Engineer: The target is a Katanobacteria protein containing the N-terminal domain of the ATP synthase F1 delta/epsilon subunit. Its sequence is: MLNTIPKDIKLFLNMQSQDRVFHKGGVETVTGLNDKGEFDILPQHANFISLVRNYIIIDKGLKTEKKFAIAKGILRTTKNRVDIFLD

The starting binder is an antibody Fv, numbered sequentially along each chain: VH: QVQLVQSGAEVKKPGASVKVSCKASGYDFDGYEIHWVRQAPGQGLEWMGRIDPLAGLTKYAPRLQDRVTMTRDTSTSTVYMELSSLRSEDTAVYYCARSTFVVDIGGPNEFYWGQGTTVTVSS VL: DVVMTQSPLSLPVTLGQPASISCKSSQSVQLLPNFYLLNWFQQRPGQSPRRLIYKASDRDSGVPDRFSGSGSGTDFTLKISRVEAEDVGVYYCMQDLHSPATFGQGTRLEIK

A model of the two together, with the target as the first chain:
């Protein structure tokens, strides 16, 4: 199974508020926080919708890591796409 | 090194328009917002709006939104601010400024200003 | 719009003495606990502004440690522990949590 997955599959992240785009492009991972704790979105993840609060981490632990402070938002995944809509 | 170089001083008559440019260098142009701030003679700073170079999304101060337009040209790493229907009270120094999103807490937080562009509106 | 009110508007200070500038916002500028979208800028005569402080208390790169910011909620303070001649200029607070971003009126610091 894992040997048939292309090594270069990435998530496409769109993270924005109503009038700002904070990130739009390919990423390795997205890490968020909800009321049950911190969670990671990896490539080929199942469909998922969650509230997010406090922070979002892009590429946690990698050289390309970015970390954003947020109040609240909604994270939604479909296939290899992650959309985050921030207040 | 990060630089924001603005176009030269302008003298305009009431009713005209002015378009000020701000050429960015020394960083990834698409990664940072550009703000425009103006300062009338002897007065304080007034925020005019911002533009996201990646998507071209803008937010304007409500007081100016009917007269201001901000655009960008990614091929030249340049943002533009155009103010129409000029009045004498639009006489000011106009600054562009680049900021790291304050909410971006993963790296250095930086804020840079252009040198300013004097726009004089007189009859 | 969020109104940013500075006091005093004019601040004559003896060289070497401390200075303190107050900034009050008409609404909270808090994003998260201990996370305020409140900046302080310095504008020396004839120059572009320069940021001194962001997040209410974090000093910008290259800013001398005699400058400090504090406060919470709606009340913020910029302090200069020992005023030097180069500190002459106008100081502005600014909030960037609520749109539009807004500046205080400015505080003109001058040496007595």
């Amino acid at each position: 199974m894992l040997n048939t997955i292309p090594k270069d599959i990435k998530l496409f992240l769109n993270m924005q508020s109503q009038d700002r785009v904070f990130h739009k492009g390919g990423v390795e991972t997205v890490t968020g926080l909800n009321d049950k704790g911190e969670f990671d979105i990896l490539p080929q993840h199942a469909n998922f919708i969650s509230l997010v609060r406090n922070y979002i981490i892009i590429d946690k632990g990698l050289k390309t890591e970015k970390k954003f402070a947020i109040a609240k938002g909604i994270l939604r995944t479909t296939k290899n796409r992650v959309d985050i809509f921030l207040d | 090194q990060v630089q924001l170089v603005q176009s030269g001083a302008e003298v305009k008559k009431p009713g005209a328009s002015v378009k000020v440019s701000c050429k960015a260098s020394g960083y990834d142009f698409d990664g940072y917002e550009i703000h425009w701030v103006r300062q009338a003679p002897g007065q304080g700073l007034e925020w005019m709006g911002r533009i996201d170079p990646l998507a071209g999304l803008t937010k304007y101060a409500p007081r100016l939104q009917d007269r201001v337009t901000m655009t960008r040209d990614t091929s030249t790493s340049t943002v533009y601010m155009e103010l129409s229907s000029l009045r004498s009270e639009d006489t000011a120094v106009y600054y562009c400024a680049r900021s790291t999103f304050v909410v971006d807490i993963g790296g250095p937080n930086e804020f840079y200003w252009g040198q300013g562009t004097t726009v004089t509106v007189s009859s | 719009d969020v109104v940013m009110t500075q006091s005093p508007l004019s601040l004559p200070v003896t060289l070497g003495q401390p200075a303190s500038i107050s900034c009050k916002s008409s609404q909270s500028v808090q994003l998260l606990p201990n996370f305020y979208l409140l900046n302080w800028f310095q504008q020396r005569p004839g120059q572009s502004p320069r940021r001194l402080i962001y997040k209410a208390s974090d000093r910008d790169s290259g800013v001398p440690d005699r400058f400090s910011g504090s406060g919470s909620g709606t009340d913020f303070t910029l302090k200069i522990s020992r005023v030097e001649a180069e500190d002459v200029g106008v100081y502005y607070c600014m909030q960037d949590l609520h749109s539009p971003a807004t500046f205080g009126q400015g505080t003109r610091l001058e040496i007595k």

Where does it sit?

Analyst: Across two neighboring stretches of the target. One runs from the charged loop residues Asp19 and Arg20 to Phe22, and the other is a strand from Lys66 to Ala71. However plausible they seem, these structures and binding effects are all computed, not measured.

Engineer: What does heavy-chain Asp104 to Tyr, in CDR-H3, do?

Analyst: Predicted binding is essentially unchanged. Tyr keeps Asp's contact with target Phe68 and adds Lys66, but heavy-chain Gly106 loses its backbone hydrogen bond to target Lys67. Gains and losses may cancel, and the starting design remains the current lead.

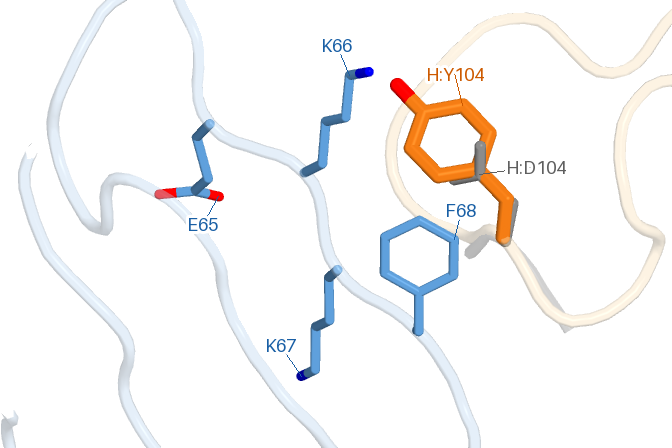
Heavy-chain Asp104 to Tyr, with the old side chain gray, the new one orange, and target Glu65 through Phe68 blue. Each close-up shows one of several predicted models, with close polar atoms joined by dashes; the text goes by what most predictions agree on, which may be fewer bonds.

Engineer: And heavy-chain Arg50 to His, in CDR-H2?

Analyst: Predicted affinity falls sharply. Arg forms a salt bridge with target Asp19 and lies against Arg20 despite their like charges. The mutant cannot be placed reliably, but a shorter, mostly neutral His would probably give up that bridge.

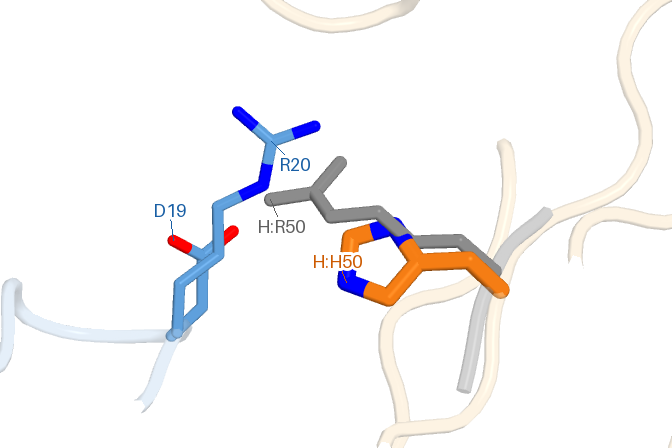
Heavy-chain Arg50 to His, overlaid on the earlier pose beside target Asp19 and Arg20.

Engineer: What about heavy-chain Val103 to Tyr, in CDR-H3?

Analyst: This mutant is expected to be a much stronger binder and becomes the current lead. Val touches target Phe22 and Ala69, whereas Tyr lies against Arg20 and Phe22, keeping the backbone hydrogen bond to Ala69. Heavy-chain Phe101 also gains contact with target Phe68. The broad ring seems to help tie the two stretches together.

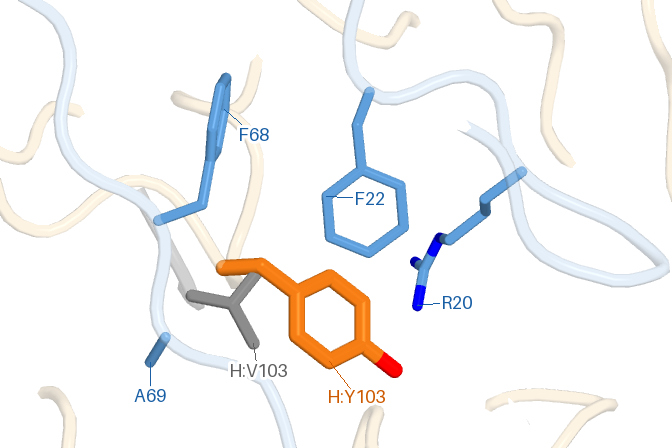
Heavy-chain Val103 to Tyr, with target Arg20, Phe22, Phe68 and Ala69.

Engineer: Next door, heavy-chain Val102 to Pro?

Analyst: Predicted binding is improved, and the swap joins Tyr103 in the current lead. Val only grazes target Arg20, while Pro rests against it. Proline also restricts the backbone, which may steady the loop between its two aromatic neighbors.

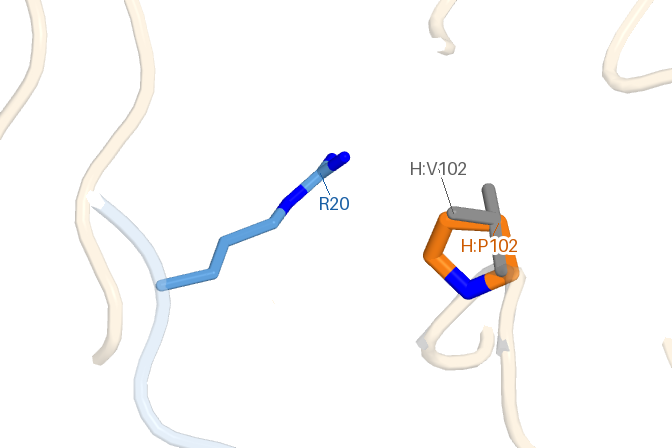
Heavy-chain Val102 to Pro, beside target Arg20.

Engineer: How does light-chain Leu31 to Lys, in CDR-L1, fare?

Analyst: It is strongly disfavored by the calculation. Leu covers target Ala69 and Ala71. No dependable pose emerges for the mutant, though those small nonpolar side chains would presumably offer a charged amine little in exchange for its water.

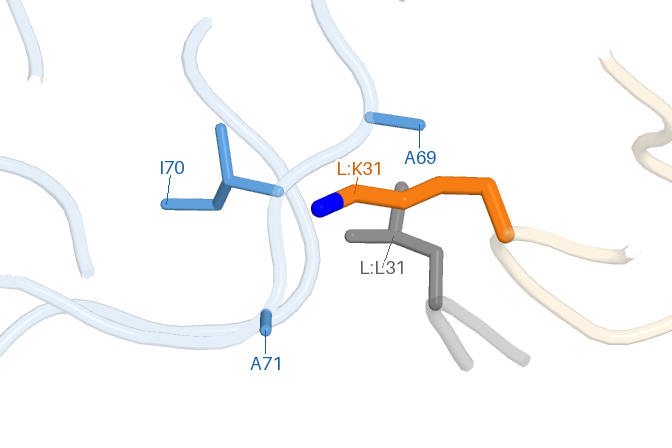
Light-chain Leu31 to Lys, with target Ala69, Ile70 and Ala71.

Engineer: Suppose light-chain Leu31 to Gln comes with light-chain Asp96 to Leu, in CDR-L3?

Analyst: Predicted binding is greatly reduced. In the current lead, Leu31 covers the target alanines, while Asp96 holds target Arg20 through a salt bridge and a backbone hydrogen bond. The mutant's pose is uncertain. Either added polarity on the nonpolar patch or the missing charge could hurt, and this pair cannot separate them.

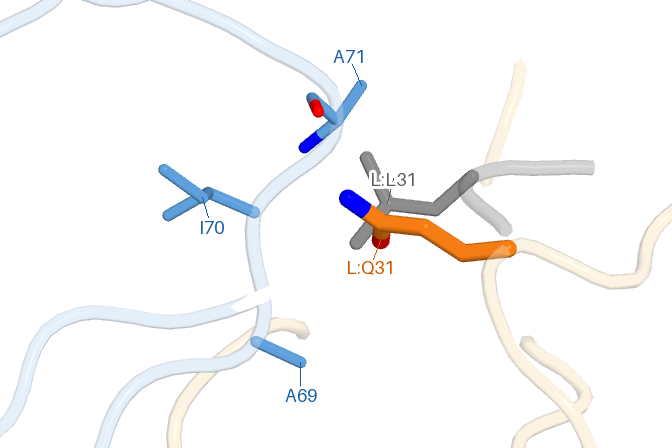
Light-chain Leu31 to Gln, with target Ala69, Ile70 and Ala71.

Engineer: What does heavy-chain Arg50 to His do in the current lead?

Analyst: Predicted affinity falls here too, though less steeply. His still touches target Arg20 but loses the salt bridge to Asp19, and light-chain Ser99 loses its hydrogen bond to that aspartate. Heavy-chain Lys59 picks up a bridge to it, apparently without making up the difference.

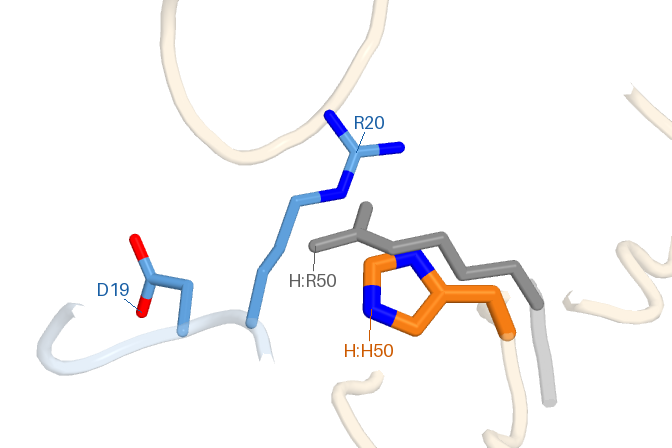
Heavy-chain Arg50 to His, with target Asp19 and Arg20.

Engineer: And light-chain Leu32 to Thr, in CDR-L1?

Analyst: That is expected to be a weaker binder. Leu rests against target Asn54, whereas Thr only brushes Ile70. The smaller side chain probably lacks the reach to cover this part of the site.

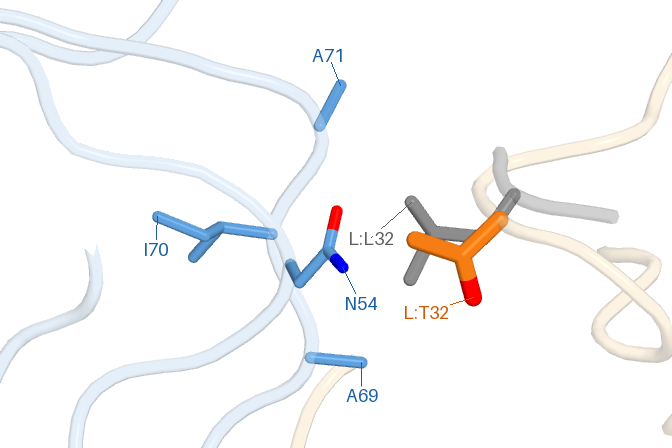
Light-chain Leu32 to Thr, with target Asn54 and Ala69 through Ala71.

Engineer: Back in CDR-H3, heavy-chain Phe101 to Ile?

Analyst: Predicted binding is reduced. Phe nestles among target Arg20, Val21, Phe22 and Phe68, while Ile just skims the first three. Heavy-chain Glu33 gains packing against target Arg20, but hydrophobicity without the ring's size and shape seems insufficient.

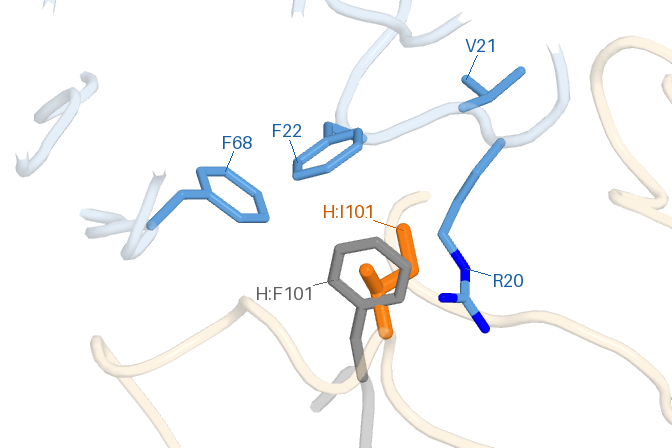
Heavy-chain Phe101 to Ile, with target Arg20, Val21, Phe22 and Phe68.

Engineer: And heavy-chain Phe101 to Val?

Analyst: Predicted affinity falls a long way. The ring's contacts dwindle to glancing touches on target Arg20 and Val21, and new packing elsewhere does not rescue the mutant. The order of Phe, then Ile, then Val suggests a space that needs filling.

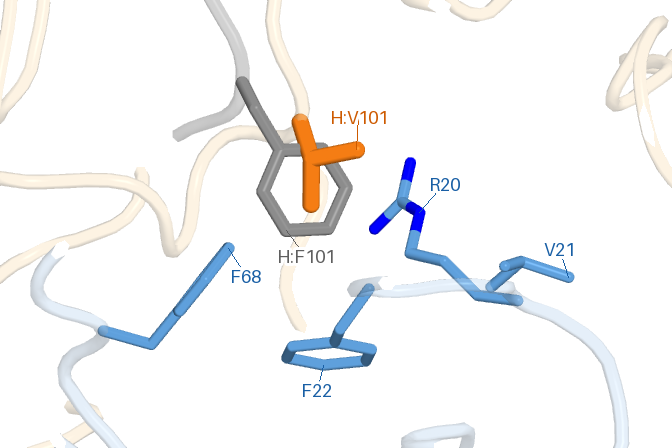
Heavy-chain Phe101 to Val, with target Arg20, Val21, Phe22 and Phe68.

Engineer: What happens with heavy-chain Tyr103 to Glu?

Analyst: The calculation disfavors it heavily. Glu trades Tyr's packing on target Arg20 for a salt bridge, keeping the Phe22 contact and the Ala69 backbone bond. However, light-chain Asp96 loses its backbone hydrogen bond to target Arg20, and light-chain Leu31 loses target Ala71. That arginine already has acidic partners, so another may be worth less than a ring.

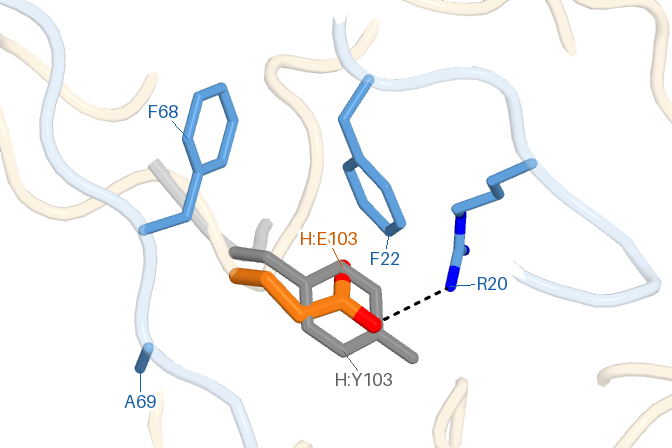
Heavy-chain Tyr103 to Glu, with target Arg20, Phe22, Phe68 and Ala69.

Engineer: Further along that loop, heavy-chain Ile105 to Arg?

Analyst: The mutant is expected to be a far weaker binder. Ile lies along target Lys67, Phe68 and Ala69, pairing backbone to backbone with Lys67. Arg merely grazes target Phe22, and heavy-chain Tyr103 loses its packing and backbone bond as well. A long positive side chain near the target's lysines may dislodge the loop.

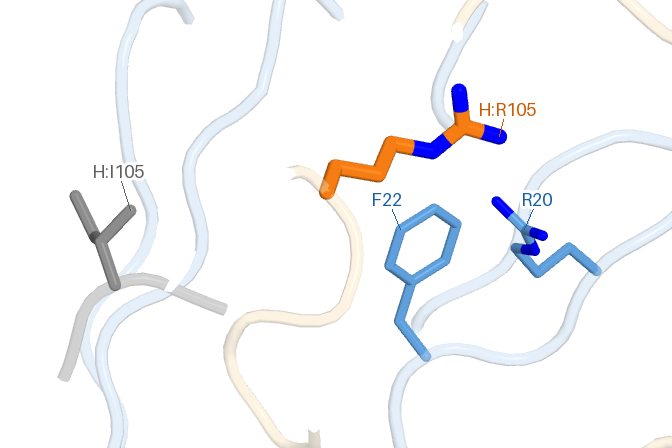
Heavy-chain Ile105 to Arg, with the old binder overlaid on the new pose near target Arg20 and Phe22.

Engineer: How about heavy-chain Arg50 to Asp?

Analyst: Predicted binding is severely reduced. There is no trustworthy pose to inspect, but reversing the charge would replace Arg's salt bridge to target Asp19 with likely repulsion. Any attraction to target Arg20 apparently fails to compensate.

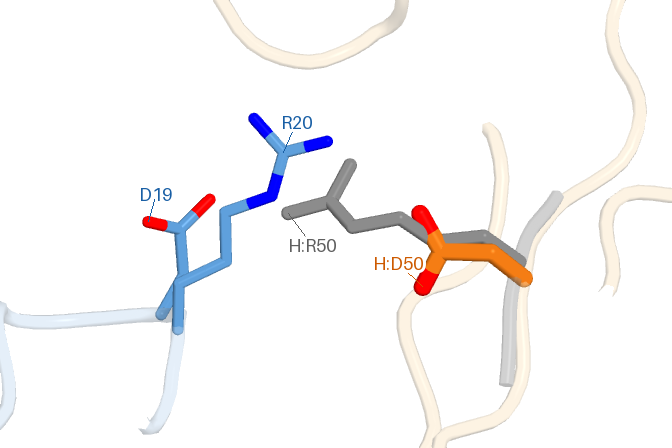
Heavy-chain Arg50 to Asp, overlaid on the earlier pose beside target Asp19 and Arg20.

Engineer: And light-chain Asp96 to Ile?

Analyst: Predicted affinity falls. Asp's salt bridge and backbone hydrogen bond with target Arg20 give way to a faint touch, although heavy-chain Ala55 gains contact with target Val21. Since this swap comes alone, it suggests that the acid matters in itself.

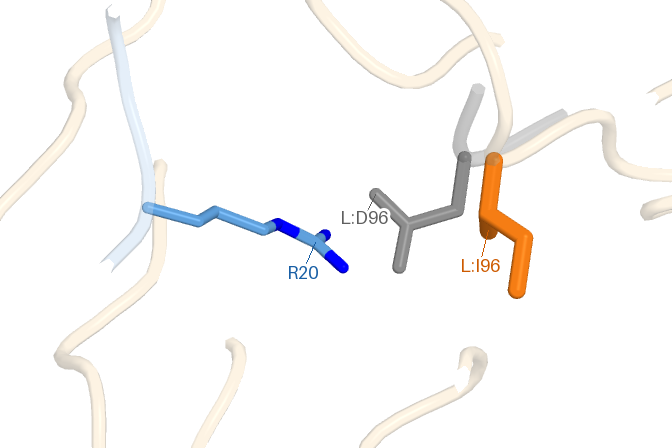
Light-chain Asp96 to Ile, beside target Arg20.

Engineer: What about two heavy-chain swaps together, Leu57 to Val in CDR-H2 and Gly106 to Thr in CDR-H3?

Analyst: Predicted affinity rises, and both enter the current lead. Leu57 touches target Asp19 and Arg20, while Val meets Val21 instead. Gly106 hardly reaches target Lys67, whereas Thr hydrogen-bonds to its backbone and leans on Lys66. Heavy-chain Asp30 also gains a salt bridge to target Lys66. A firmer hold on the strand may contribute, but neither swap can be credited alone.

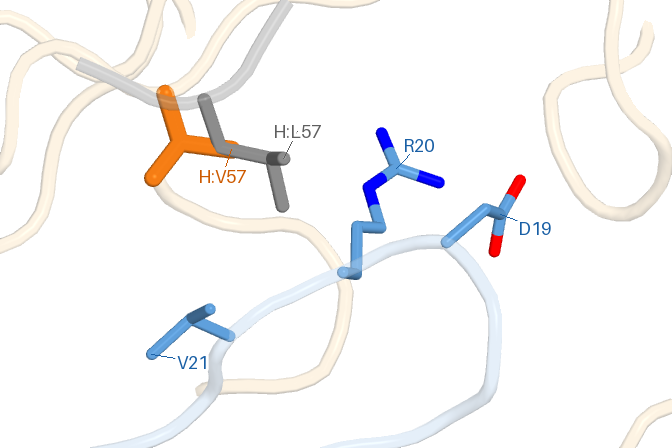
Heavy-chain Leu57 to Val, with target Asp19, Arg20 and Val21.

Engineer: What does heavy-chain Tyr103 to Lys do?

Analyst: It is strongly disfavored by the calculation. Lys still touches target Phe22 but loses Tyr's contact with Arg20 and backbone bond to Ala69. Heavy-chain Phe101 also parts from target Phe68, and light-chain Leu31 from target Ile70. Repulsion from the target arginine is a plausible cause, on top of losing the ring.

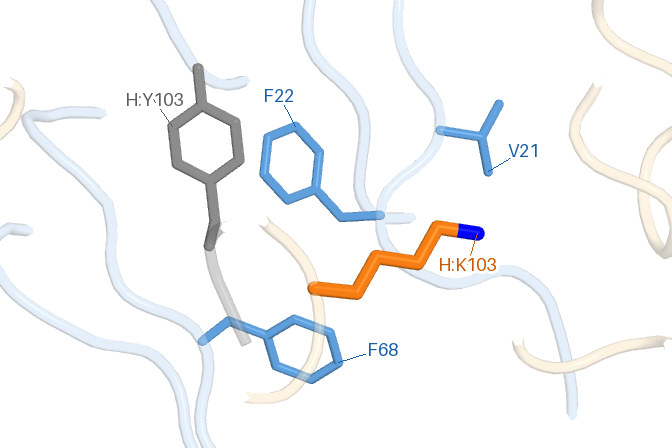
Heavy-chain Tyr103 to Lys, with the old binder overlaid on the new pose near target Val21, Phe22 and Phe68.

Engineer: And heavy-chain Tyr103 to Leu?

Analyst: Predicted binding is reduced, though less than with Lys. Leu retains target Phe22 and the Ala69 backbone bond but misses Arg20. Heavy-chain Phe101 also loses target Arg20 and Phe68, while heavy-chain Thr106 gains a backbone bond to target Lys67. Nonpolar bulk seems better tolerated than charge, yet only Tyr, of the residues tried here, packs against both Arg20 and Phe22.

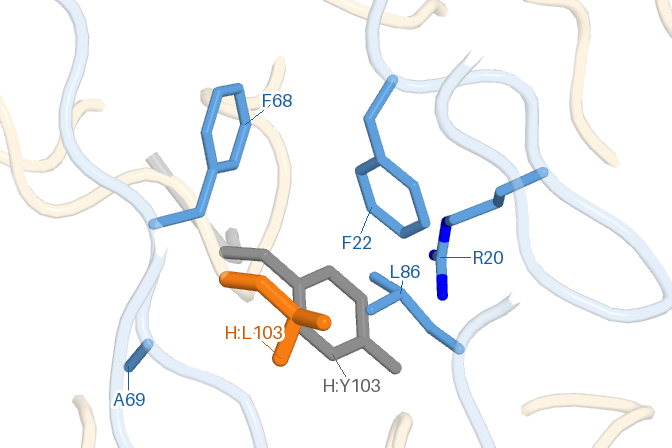
Heavy-chain Tyr103 to Leu, with target Arg20, Phe22, Phe68, Ala69 and Leu86.

Engineer: Which design ranks highest overall?

Analyst: The one carrying heavy-chain Leu57 to Val, Val102 to Pro, Val103 to Tyr and Gly106 to Thr, with the light chain unchanged. It is expected to be a far stronger binder than the start, and its interface is modelled with confidence. Its sequence is: VH: QVQLVQSGAEVKKPGASVKVSCKASGYDFDGYEIHWVRQAPGQGLEWMGRIDPLAGVTKYAPRLQDRVTMTRDTSTSTVYMELSSLRSEDTAVYYCARSTFPYDITGPNEFYWGQGTTVTVSS VL: DVVMTQSPLSLPVTLGQPASISCKSSQSVQLLPNFYLLNWFQQRPGQSPRRLIYKASDRDSGVPDRFSGSGSGTDFTLKISRVEAEDVGVYYCMQDLHSPATFGQGTRLEIK

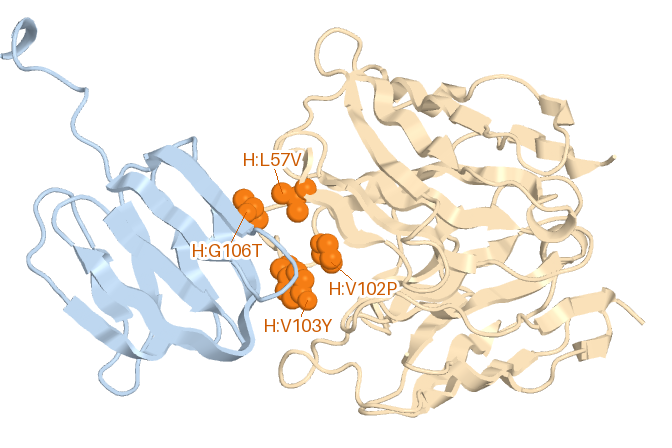
The whole final complex, with the target pale blue, the binder pale orange, and side chains that differ from the start as orange spheres.

Engineer: So what does this target want from a binder?

Analyst: The predictions favor a CDR-H3 that pairs its backbone with target Lys67 and Ala69 while covering Arg20, Phe22 and Phe68. On the heavy chain, that means aromatic rings at 101 and 103, Pro between them, and nonpolar Ile at 105. Heavy-chain Val57 and Thr106 are favored as a pair.

They also favor matched charges at the target's loop, with heavy-chain Arg50 facing Asp19 and light-chain Asp96 facing Arg20. Heavy-chain Glu33 bridges to that arginine too, though no mutant tests it. Light-chain leucines at 31 and 32 supply nonpolar cover for target Ala69 through Ala71 and Asn54.

The calculation argues against shrinking heavy-chain Phe101 or light-chain Leu32, replacing the heavy-chain Tyr103 ring, or removing those matched charges. It also disfavors charge at heavy-chain 103, even when a new salt bridge forms, and positive charge at heavy-chain 105 or light-chain 31.